How does a small helical protein grip a surface where oily side chains lie among charged ones? The target, a DUF47 family protein, poses this problem on a face made of helices and a nearby loop. Burying nonpolar groups is generally favorable, but taking water from a charge is costly unless a partner replaces it. All structures and binding outcomes here are computed predictions, not measurements.

The target sequence: MMIFPGYRGYKEKELIRETDRIVREELYRGLKKSLGDLRNIYSIVVSTQSTQNLIDRVERLIYRIDSLAEKTRHAPYGYKPLFHVFKVDEEVLNKMLEHDLRLGETVRALNNTTSLKPSSAEDIARILDEAERIVADYENMLSERERILSGIVR

The starting design, an 81-residue minibinder: DDDEEEFEEFAREVIDDLEEEVEGNPDDKVEVIMRWLKKAAKALEEYFEGRSDLSEEEIESQAERFAIMLIRAVWAIILRN

Co-folded model of the target and the binder:
């Protein structure tokens, strides 16, 4: 009847581990989507006289998101799961997955904001205000992830 | 063939249940998904308990595919506008 007595617990851990790579790839792709949106906005900003004051701001935001995409893609959790998270129990792995899903919600919010079609310089400034806030949230959450992983390895 | 079709139908039903659970629930979406993942793992165990005809290798292969199908469905829900 119970072919694999420990199957449920073991497979739950493997489920979390198998999906880690996919989750980071999806976060990366989501961030790159907003980069594309912002590059389109940049094209508008550089070609429009009334938005010249926003050029540096858009450039910095693009750089920030590109940097976050690379950090997300190359998070230390990727290639070295067992060696760097040995002795990590199922509860901690579940918390890490939950944290990554919340990062996903943050990326969705960013995508929603950057995909808006601006009709004025004021619209562009509003989009940038919201996107900058969301990016800051993502940065904080990614740093929290790093601290959790650093504490486990110790 | 028949084993593959039964697995695909099982996996589809579990994923459809997730979609309904998230759509109809006022709770935080991530919390709903995390609770549901525990139910999905239990459902998978019960599925294999009813499939004494499957080899150990077939069970592991289907379990891995199931995990990938689930996380892709979960991710589609998270990123959906």
């Amino acid at each position: 009847m119970m072919i694999f007595p420990g199957y449920r617990g073991y497979k739950e851990k493997e489920l979390i581990r198998e999906t880690d790579r996919i989750v980071r790839e999806e976060l990366y792709r989501g961030l790159k989507k907003s980069l594309g949106d912002l590059r389109n906005i940049y094209s508008i900003v550089v070609s429009t006289q009334s938005t010249q004051n926003l050029i540096d701001r858009v450039e910095r935001l693009i750089y920030r998101i590109d940097s976050l995409a690379e950090k997300t893609r190359h998070a230390p959790y990727g290639y070295k799961p067992l060696f760097h998270v040995f002795k990590v129990d199922e509860e901690v792995l579940n918390k890490m997955l939950e944290h990554d899903l919340r990062l996903g919600e943050t990326v969705r919010a960013l995508n929603n904001t950057t995909s808006l079609k601006p009709s004025s310089a004021e619209d562009i400034a509003r989009i940038l205000d919201e996107a900058e806030r969301i990016v800051a949230d993502y940065e904080n959450m990614l740093s929290e992830r790093e601290r959790i992983l650093s504490g486990i390895v110790r | 063939d028949d084993d593959e079709e039964e697995f695909e139908e099982f996996a589809r039903e579990v994923i459809d249940d997730l979609e309904e659970e998230v759509e109809g629930n006022p709770d935080d979406k991530v919390e709903v998904i995390m609770r549901w993942l525990k139910k999905a793992a239990k459902a998978l165990e019960e599925y294999f308990e009813g499939r004494s005809d499957l080899s150990e290798e077939e069970i592991e292969s289907q379990a891995e595919r199931f995990a990938i199908m689930l996380i892709r469905a979960v991710w589609a829900i998270i990123l959906r506008n």

Each step makes swaps in the parent sequence, meaning the best binder so far. Swaps carry forward only where stated.

## Step 1

What happens with M34→S/E64→N, in the binder's second and third helices?

The variant is predicted to bind far more weakly and has no reliable placement. M34 lies against target N94, L97 and E98, while E64 has no lasting partner. Serine is short and polar, so losing methionine's reach is the likelier cause.

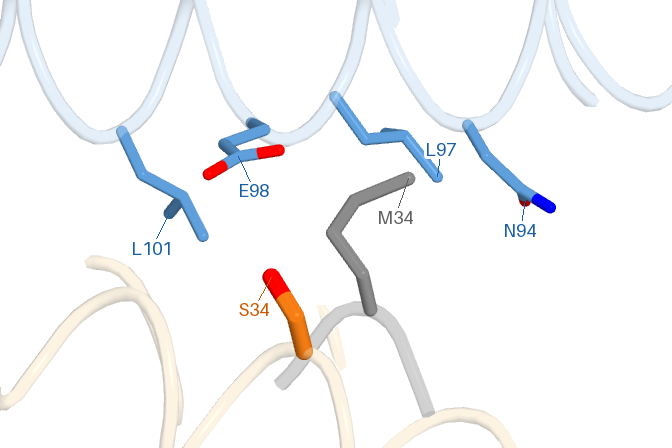
M34→S, with the old side chain gray, the new one orange, and target N94, L97, E98 and L101 blue. The close-ups each come from a single predicted structure, whose polar contacts are dashed; the text goes by what most predictions agree on, which may be fewer bonds.

## Step 2

How does D28→E/I33→S fare?

The pair is predicted to be deleterious. Loop residue 28 keeps its charge but loses its salt bridge to target R102, which binder E31 picks up. In helix 2, serine gives up isoleucine's light touch on target L101. Either loss could matter.

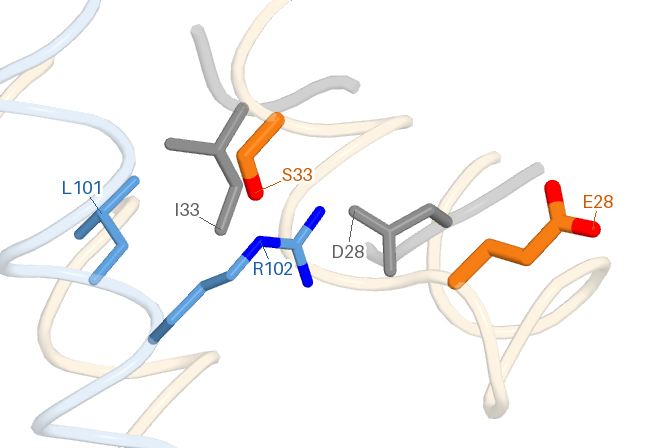
D28→E/I33→S beside target L101 and R102.

## Step 3

What follows from L37→M/A41→S/E60→A?

Binding is predicted to be tighter, and this becomes the parent sequence. The binder shifts, and A60 in helix 3 nestles against target Y7 and K11, where glutamate only grazed K11. A smaller side chain may allow a closer approach. In helix 2, position 37 still brushes target L97 and 41 has no partner, though either could contribute.

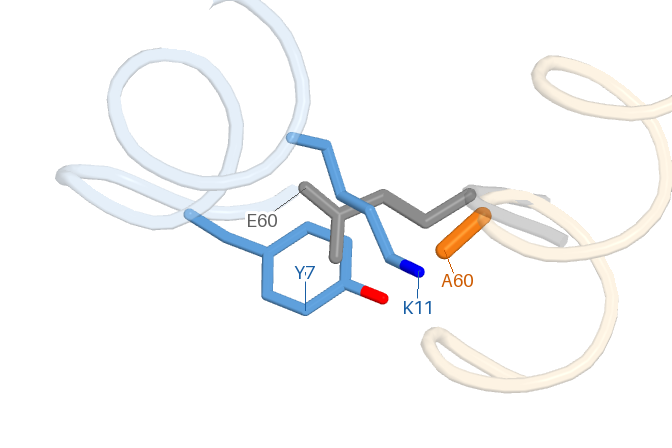
E60→A near target Y7 and K11, with the old binder overlaid on the new pose.

## Step 4

Does E56→D/I59→K, in helix 3, alter binding?

The swaps are predicted to be roughly neutral and are not kept. Neither original residue has a steady target contact, and both replacements merely skim target Y7, suggesting that these positions are peripheral.

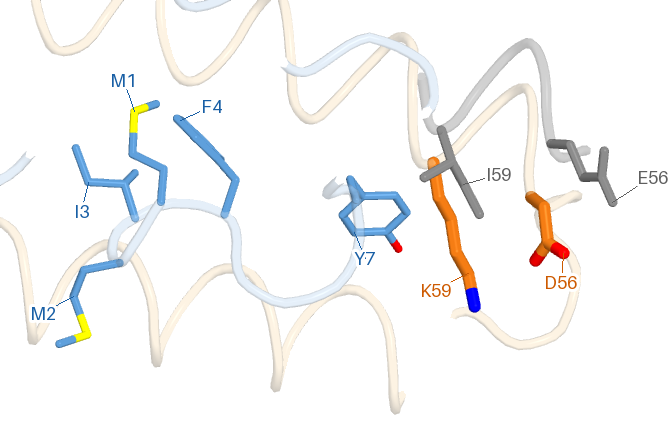
E56→D/I59→K with target M1, M2, I3, F4 and Y7.

## Step 5

What is the effect of I33→T/I59→V?

This design is predicted to bind more weakly, despite new contacts with target M2 and I3. Threonine grazes target L101 as isoleucine did, and position 59 stays off the target, so the contacts offer little explanation. A hydroxyl may be unwelcome beside that leucine.

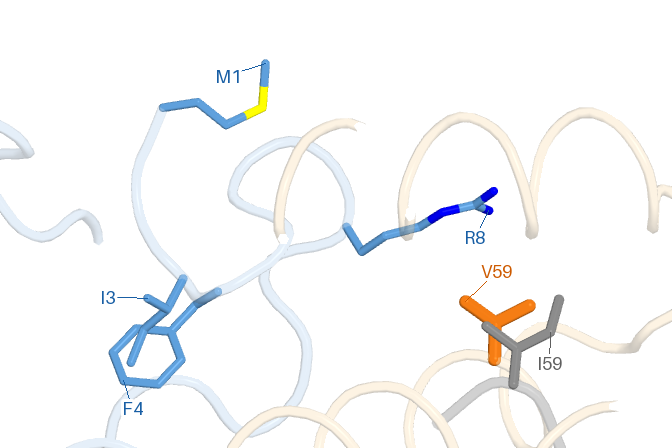
I59→V with target M1, I3, F4 and R8.

## Step 6

How does the binder respond to M34→L/L54→I/E56→M?

The combination is predicted to be deleterious. Leucine at 34 keeps target L97 and E98 but trades N94 for L101, which binder V74 stops touching. Positions 54 and 56 remain outside the interface. Branched leucine may fit less well than flexible methionine.

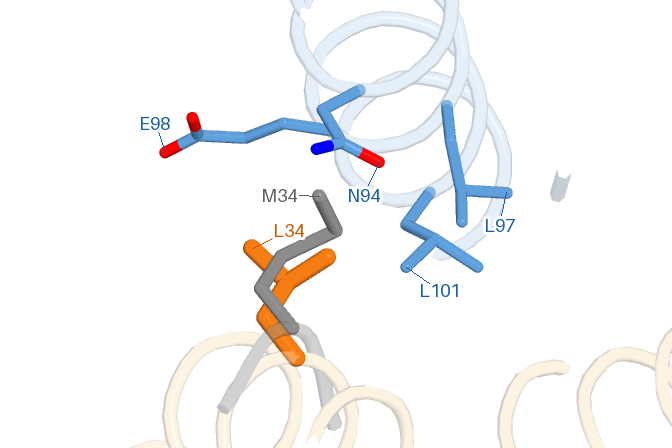
M34→L among target N94, L97, E98 and L101.

## Step 7

And what of M34→L/I71→V/I77→T?

Much weaker binding is predicted, in a shifted pose. Of methionine's target partners, L34 retains only L97. In helix 3, the shorter V71 holds target T19 and I22 but loses V23, while position 77 makes no contact. Thinner packing on both helices plausibly adds up.

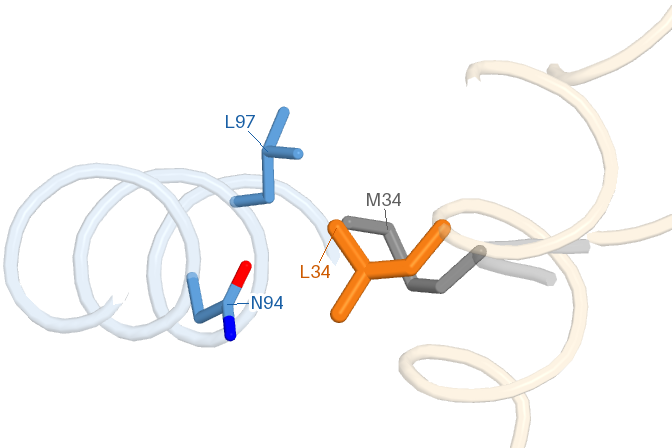
M34→L near target N94 and L97, with the old binder overlaid on the new pose.

## Step 8

What do two new charges, A60→K/W75→E, do?

They are predicted to be strongly deleterious, leaving no dependable pose. W75 in helix 3 spans target V23, E26, L27, D100, L101 and G104. Glutamate would remove that broad ring and put a negative charge near two acids. Lysine at 60 may also crowd target Y7 or repel K11.

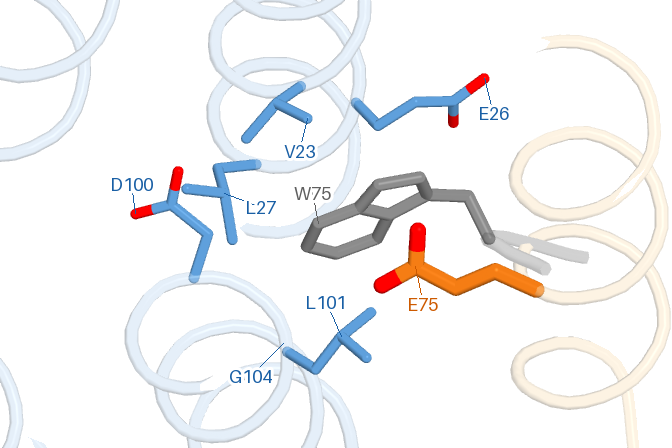
W75→E overlaid on the earlier pose, with target V23, E26, L27, D100, L101 and G104.

## Step 9

Where does D28→F/G50→E/A76→G lead?

The binder is predicted to bind far more weakly, with no convincing docked position. Phenylalanine cannot replace D28's salt bridge to target R102. The other two positions have no target partners in the parent sequence, but glycine at 76 could loosen helix 3.

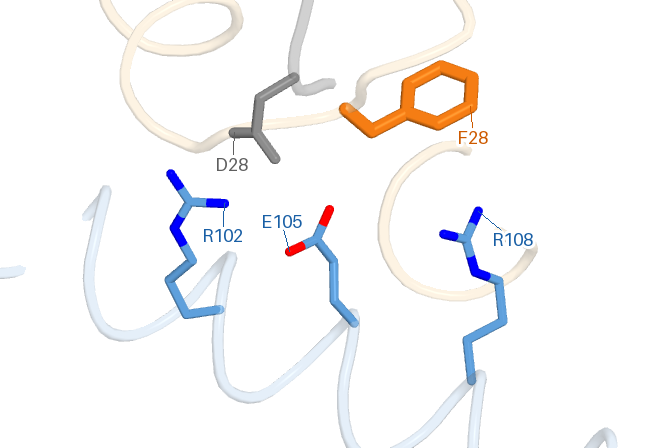
D28→F overlaid on the earlier pose, near target R102, E105 and R108.

## Step 10

How does I33→V/W75→F compare with the parent sequence?

It is predicted to bind more tightly, and both swaps carry forward. V33 rests against target L101, which isoleucine only brushed, and binder M34 gains that leucine as I78 loses it. F75 keeps all of tryptophan's target partners except G104. Smaller groups that remain nonpolar may seat better here, though neither swap is tested alone.

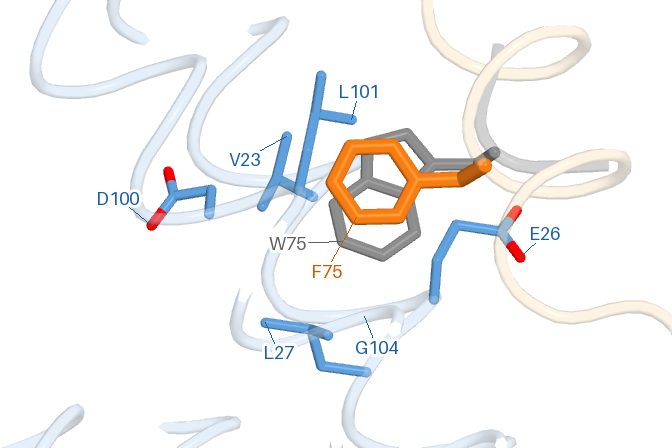
W75→F among target V23, E26, L27, D100, L101 and G104.

## Step 11

What comes of V30→T/A60→G/I68→E?

The set is predicted to be about neutral and is not adopted. T30 in helix 2 adds hydrogen bonds to target E105, and binder R72 gains a salt bridge to target E25. However, G60 loses a light touch on target Y7, and E68 keeps target I22 but drops E18. Polar gains may offset lost packing.

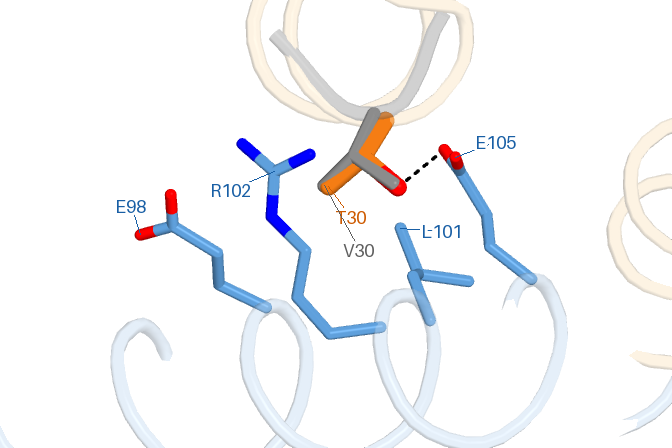
V30→T beside target E98, L101, R102 and E105.

## Step 12

What does F66→I/V74→Y do in helix 3?

The predicted effect is strongly deleterious. The binder moves, and neither replacement holds the old target partner, F4 for position 66 and L101 for 74. Tyrosine may be too bulky for valine's space, while isoleucine gives up an aromatic pairing.

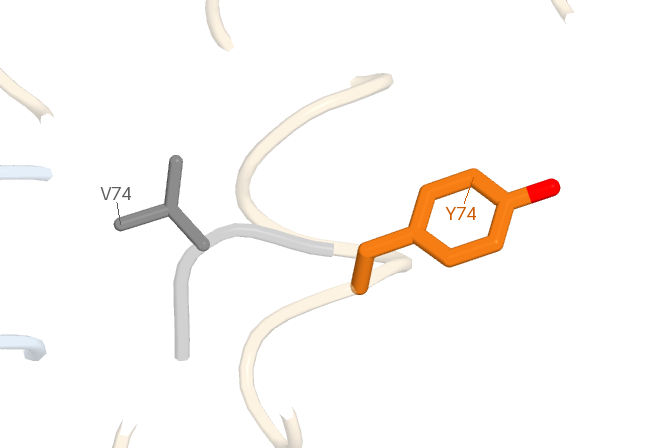
V74→Y, with the old binder overlaid on the new pose.

## Step 13

How does M34→G/L44→P/E64→Y turn out?

Far weaker binding is predicted, and no trustworthy pose emerges. Glycine removes the side chain lying over target L97 and its neighbors. Proline replaces a leucine touching target F4 and may distort helix 2, while tyrosine adds bulk beside target L15. Any of these could be responsible.

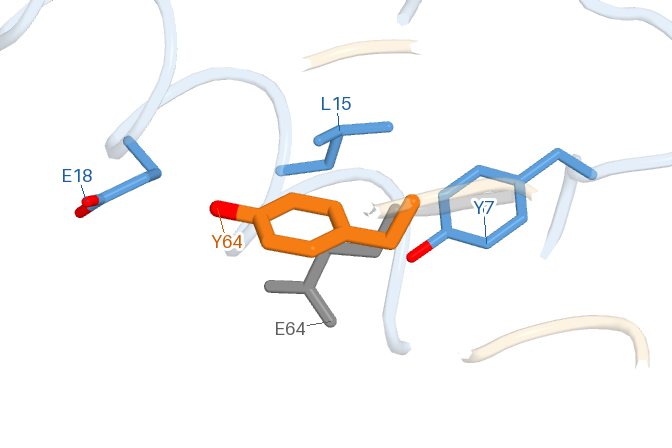
E64→Y overlaid on the earlier pose, with target Y7, L15 and E18.

## Step 14

What results from D28→K/V30→T/R80→N?

The variant is predicted to bind more weakly. T30 again hydrogen-bonds to target E105, and loop residue 80 makes fuller contact with target R108, but K28 forfeits the salt bridge to target R102. Since T30 also appears in a neutral step, the charge reversal is the stronger suspect.

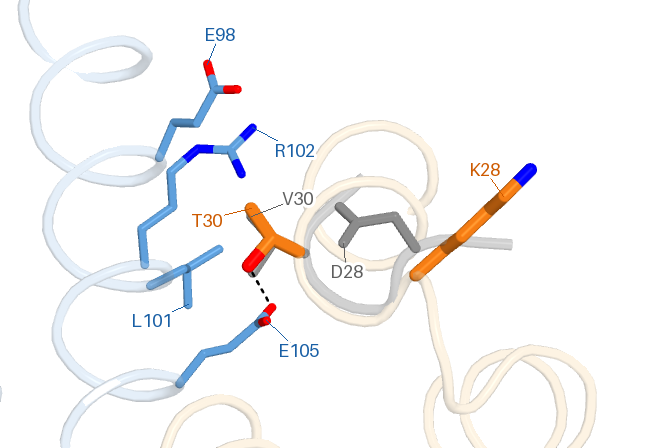
D28→K/V30→T with target E98, L101, R102 and E105.

## Step 15

What if D28→N/R72→Y removes two charges?

This is predicted to be deleterious. Tyrosine in helix 3 removes a like-charge pairing with target R21, keeps I22 and adds E26, all of which looks helpful. Asparagine, however, loses the salt bridge to target R102, which may outweigh those gains.

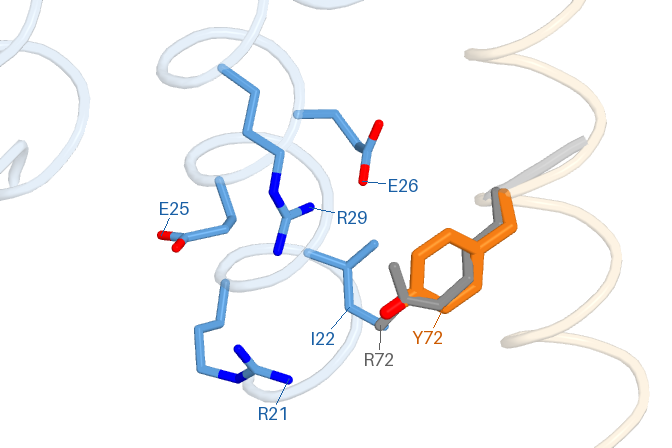
R72→Y near target R21, I22, E25, E26 and R29.

## Step 16

How does F66→H/N81→R affect the complex?

Binding is predicted to be much weaker, and the binder's placement becomes uncertain. Histidine offers target F4 a more polar ring than phenylalanine does. Terminal N81 lightly touches target R108 and N112, so arginine there could also bring repulsion.

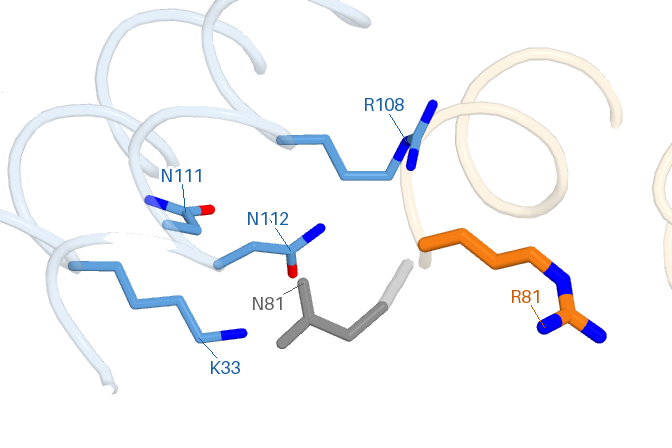
N81→R overlaid on the earlier pose, with target K33, R108, N111 and N112.

## Step 17

What should we expect from S41→L/F75→V?

The design is predicted to bind more weakly. L41 adds target M2 and P5 to serine's contact with F4, but V75 reaches only target I22 and E26, abandoning V23, L27, D100 and L101. The binder shifts and its D28 salt bridge breaks. Valine seems too small to span the target's helices as a ring does.

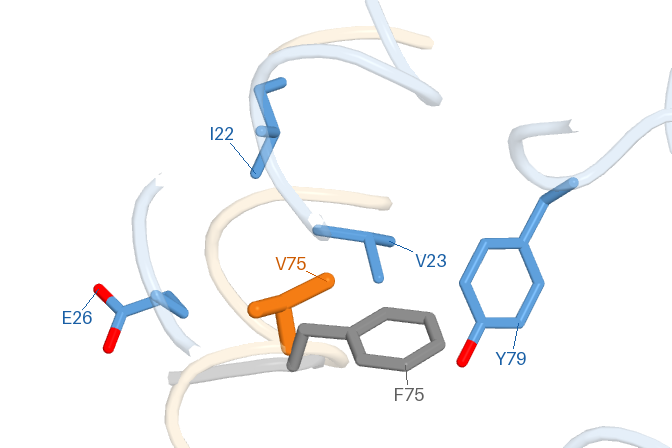
F75→V near target I22, V23, E26 and Y79, with the old binder overlaid on the new pose.

## Step 18

What do the charge-preserving swaps K29→R/D53→E bring?

They are predicted to be beneficial, and both are kept. R29 in helix 2 remains near the like charge of target R108 but now lies against it, while loop position 53 stays out of contact. Flat guanidinium groups can stack despite their charges, which may explain the gain.

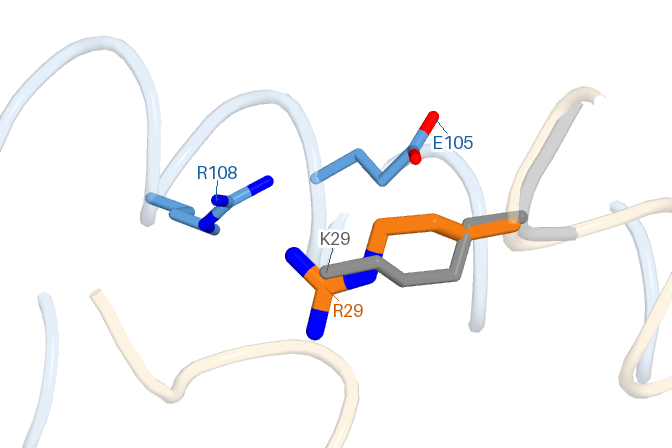
K29→R beside target E105 and R108.

## What this target wants

The best design carries K29→R/I33→V/L37→M/A41→S/D53→E/E60→A/W75→F. It is predicted to bind far more tightly than the starting design, through a confidently modelled interface.

Its sequence: DDDEEEFEEFAREVIDDLEEEVEGNPDDRVEVVMRWMKKASKALEEYFEGRSELSEEEIASQAERFAIMLIRAVFAIILRN

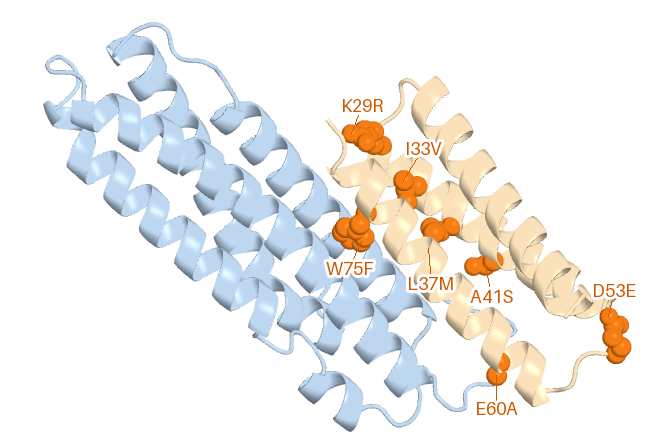
The final complex, with the target pale blue, the binder pale orange and the changed side chains as orange spheres.

The predictions favor a closely fitted nonpolar center. Binder V30, V33, M34 and V74 gather around target L101, with methionine also reaching N94, L97 and E98, while binder I71 covers target I22 and V23. Position 75 suits an aromatic ring that bridges the target's helices, with phenylalanine in the best design.

Toward the edges, they favor aspartate at 28 for target R102, arginine at 29 against target R108, a small residue at 60 near target Y7, and retention of binder L44 and F66 near target F4.

They disfavor replacing D28 or M34, polar residues at 33, a small or acidic residue at 75, bulk at 74 and probably proline within a helix. Because the swaps come in groups, each preference is an inference. Across the steps, adding contacts seldom improves predicted binding when central packing or the D28 salt bridge is given up in exchange.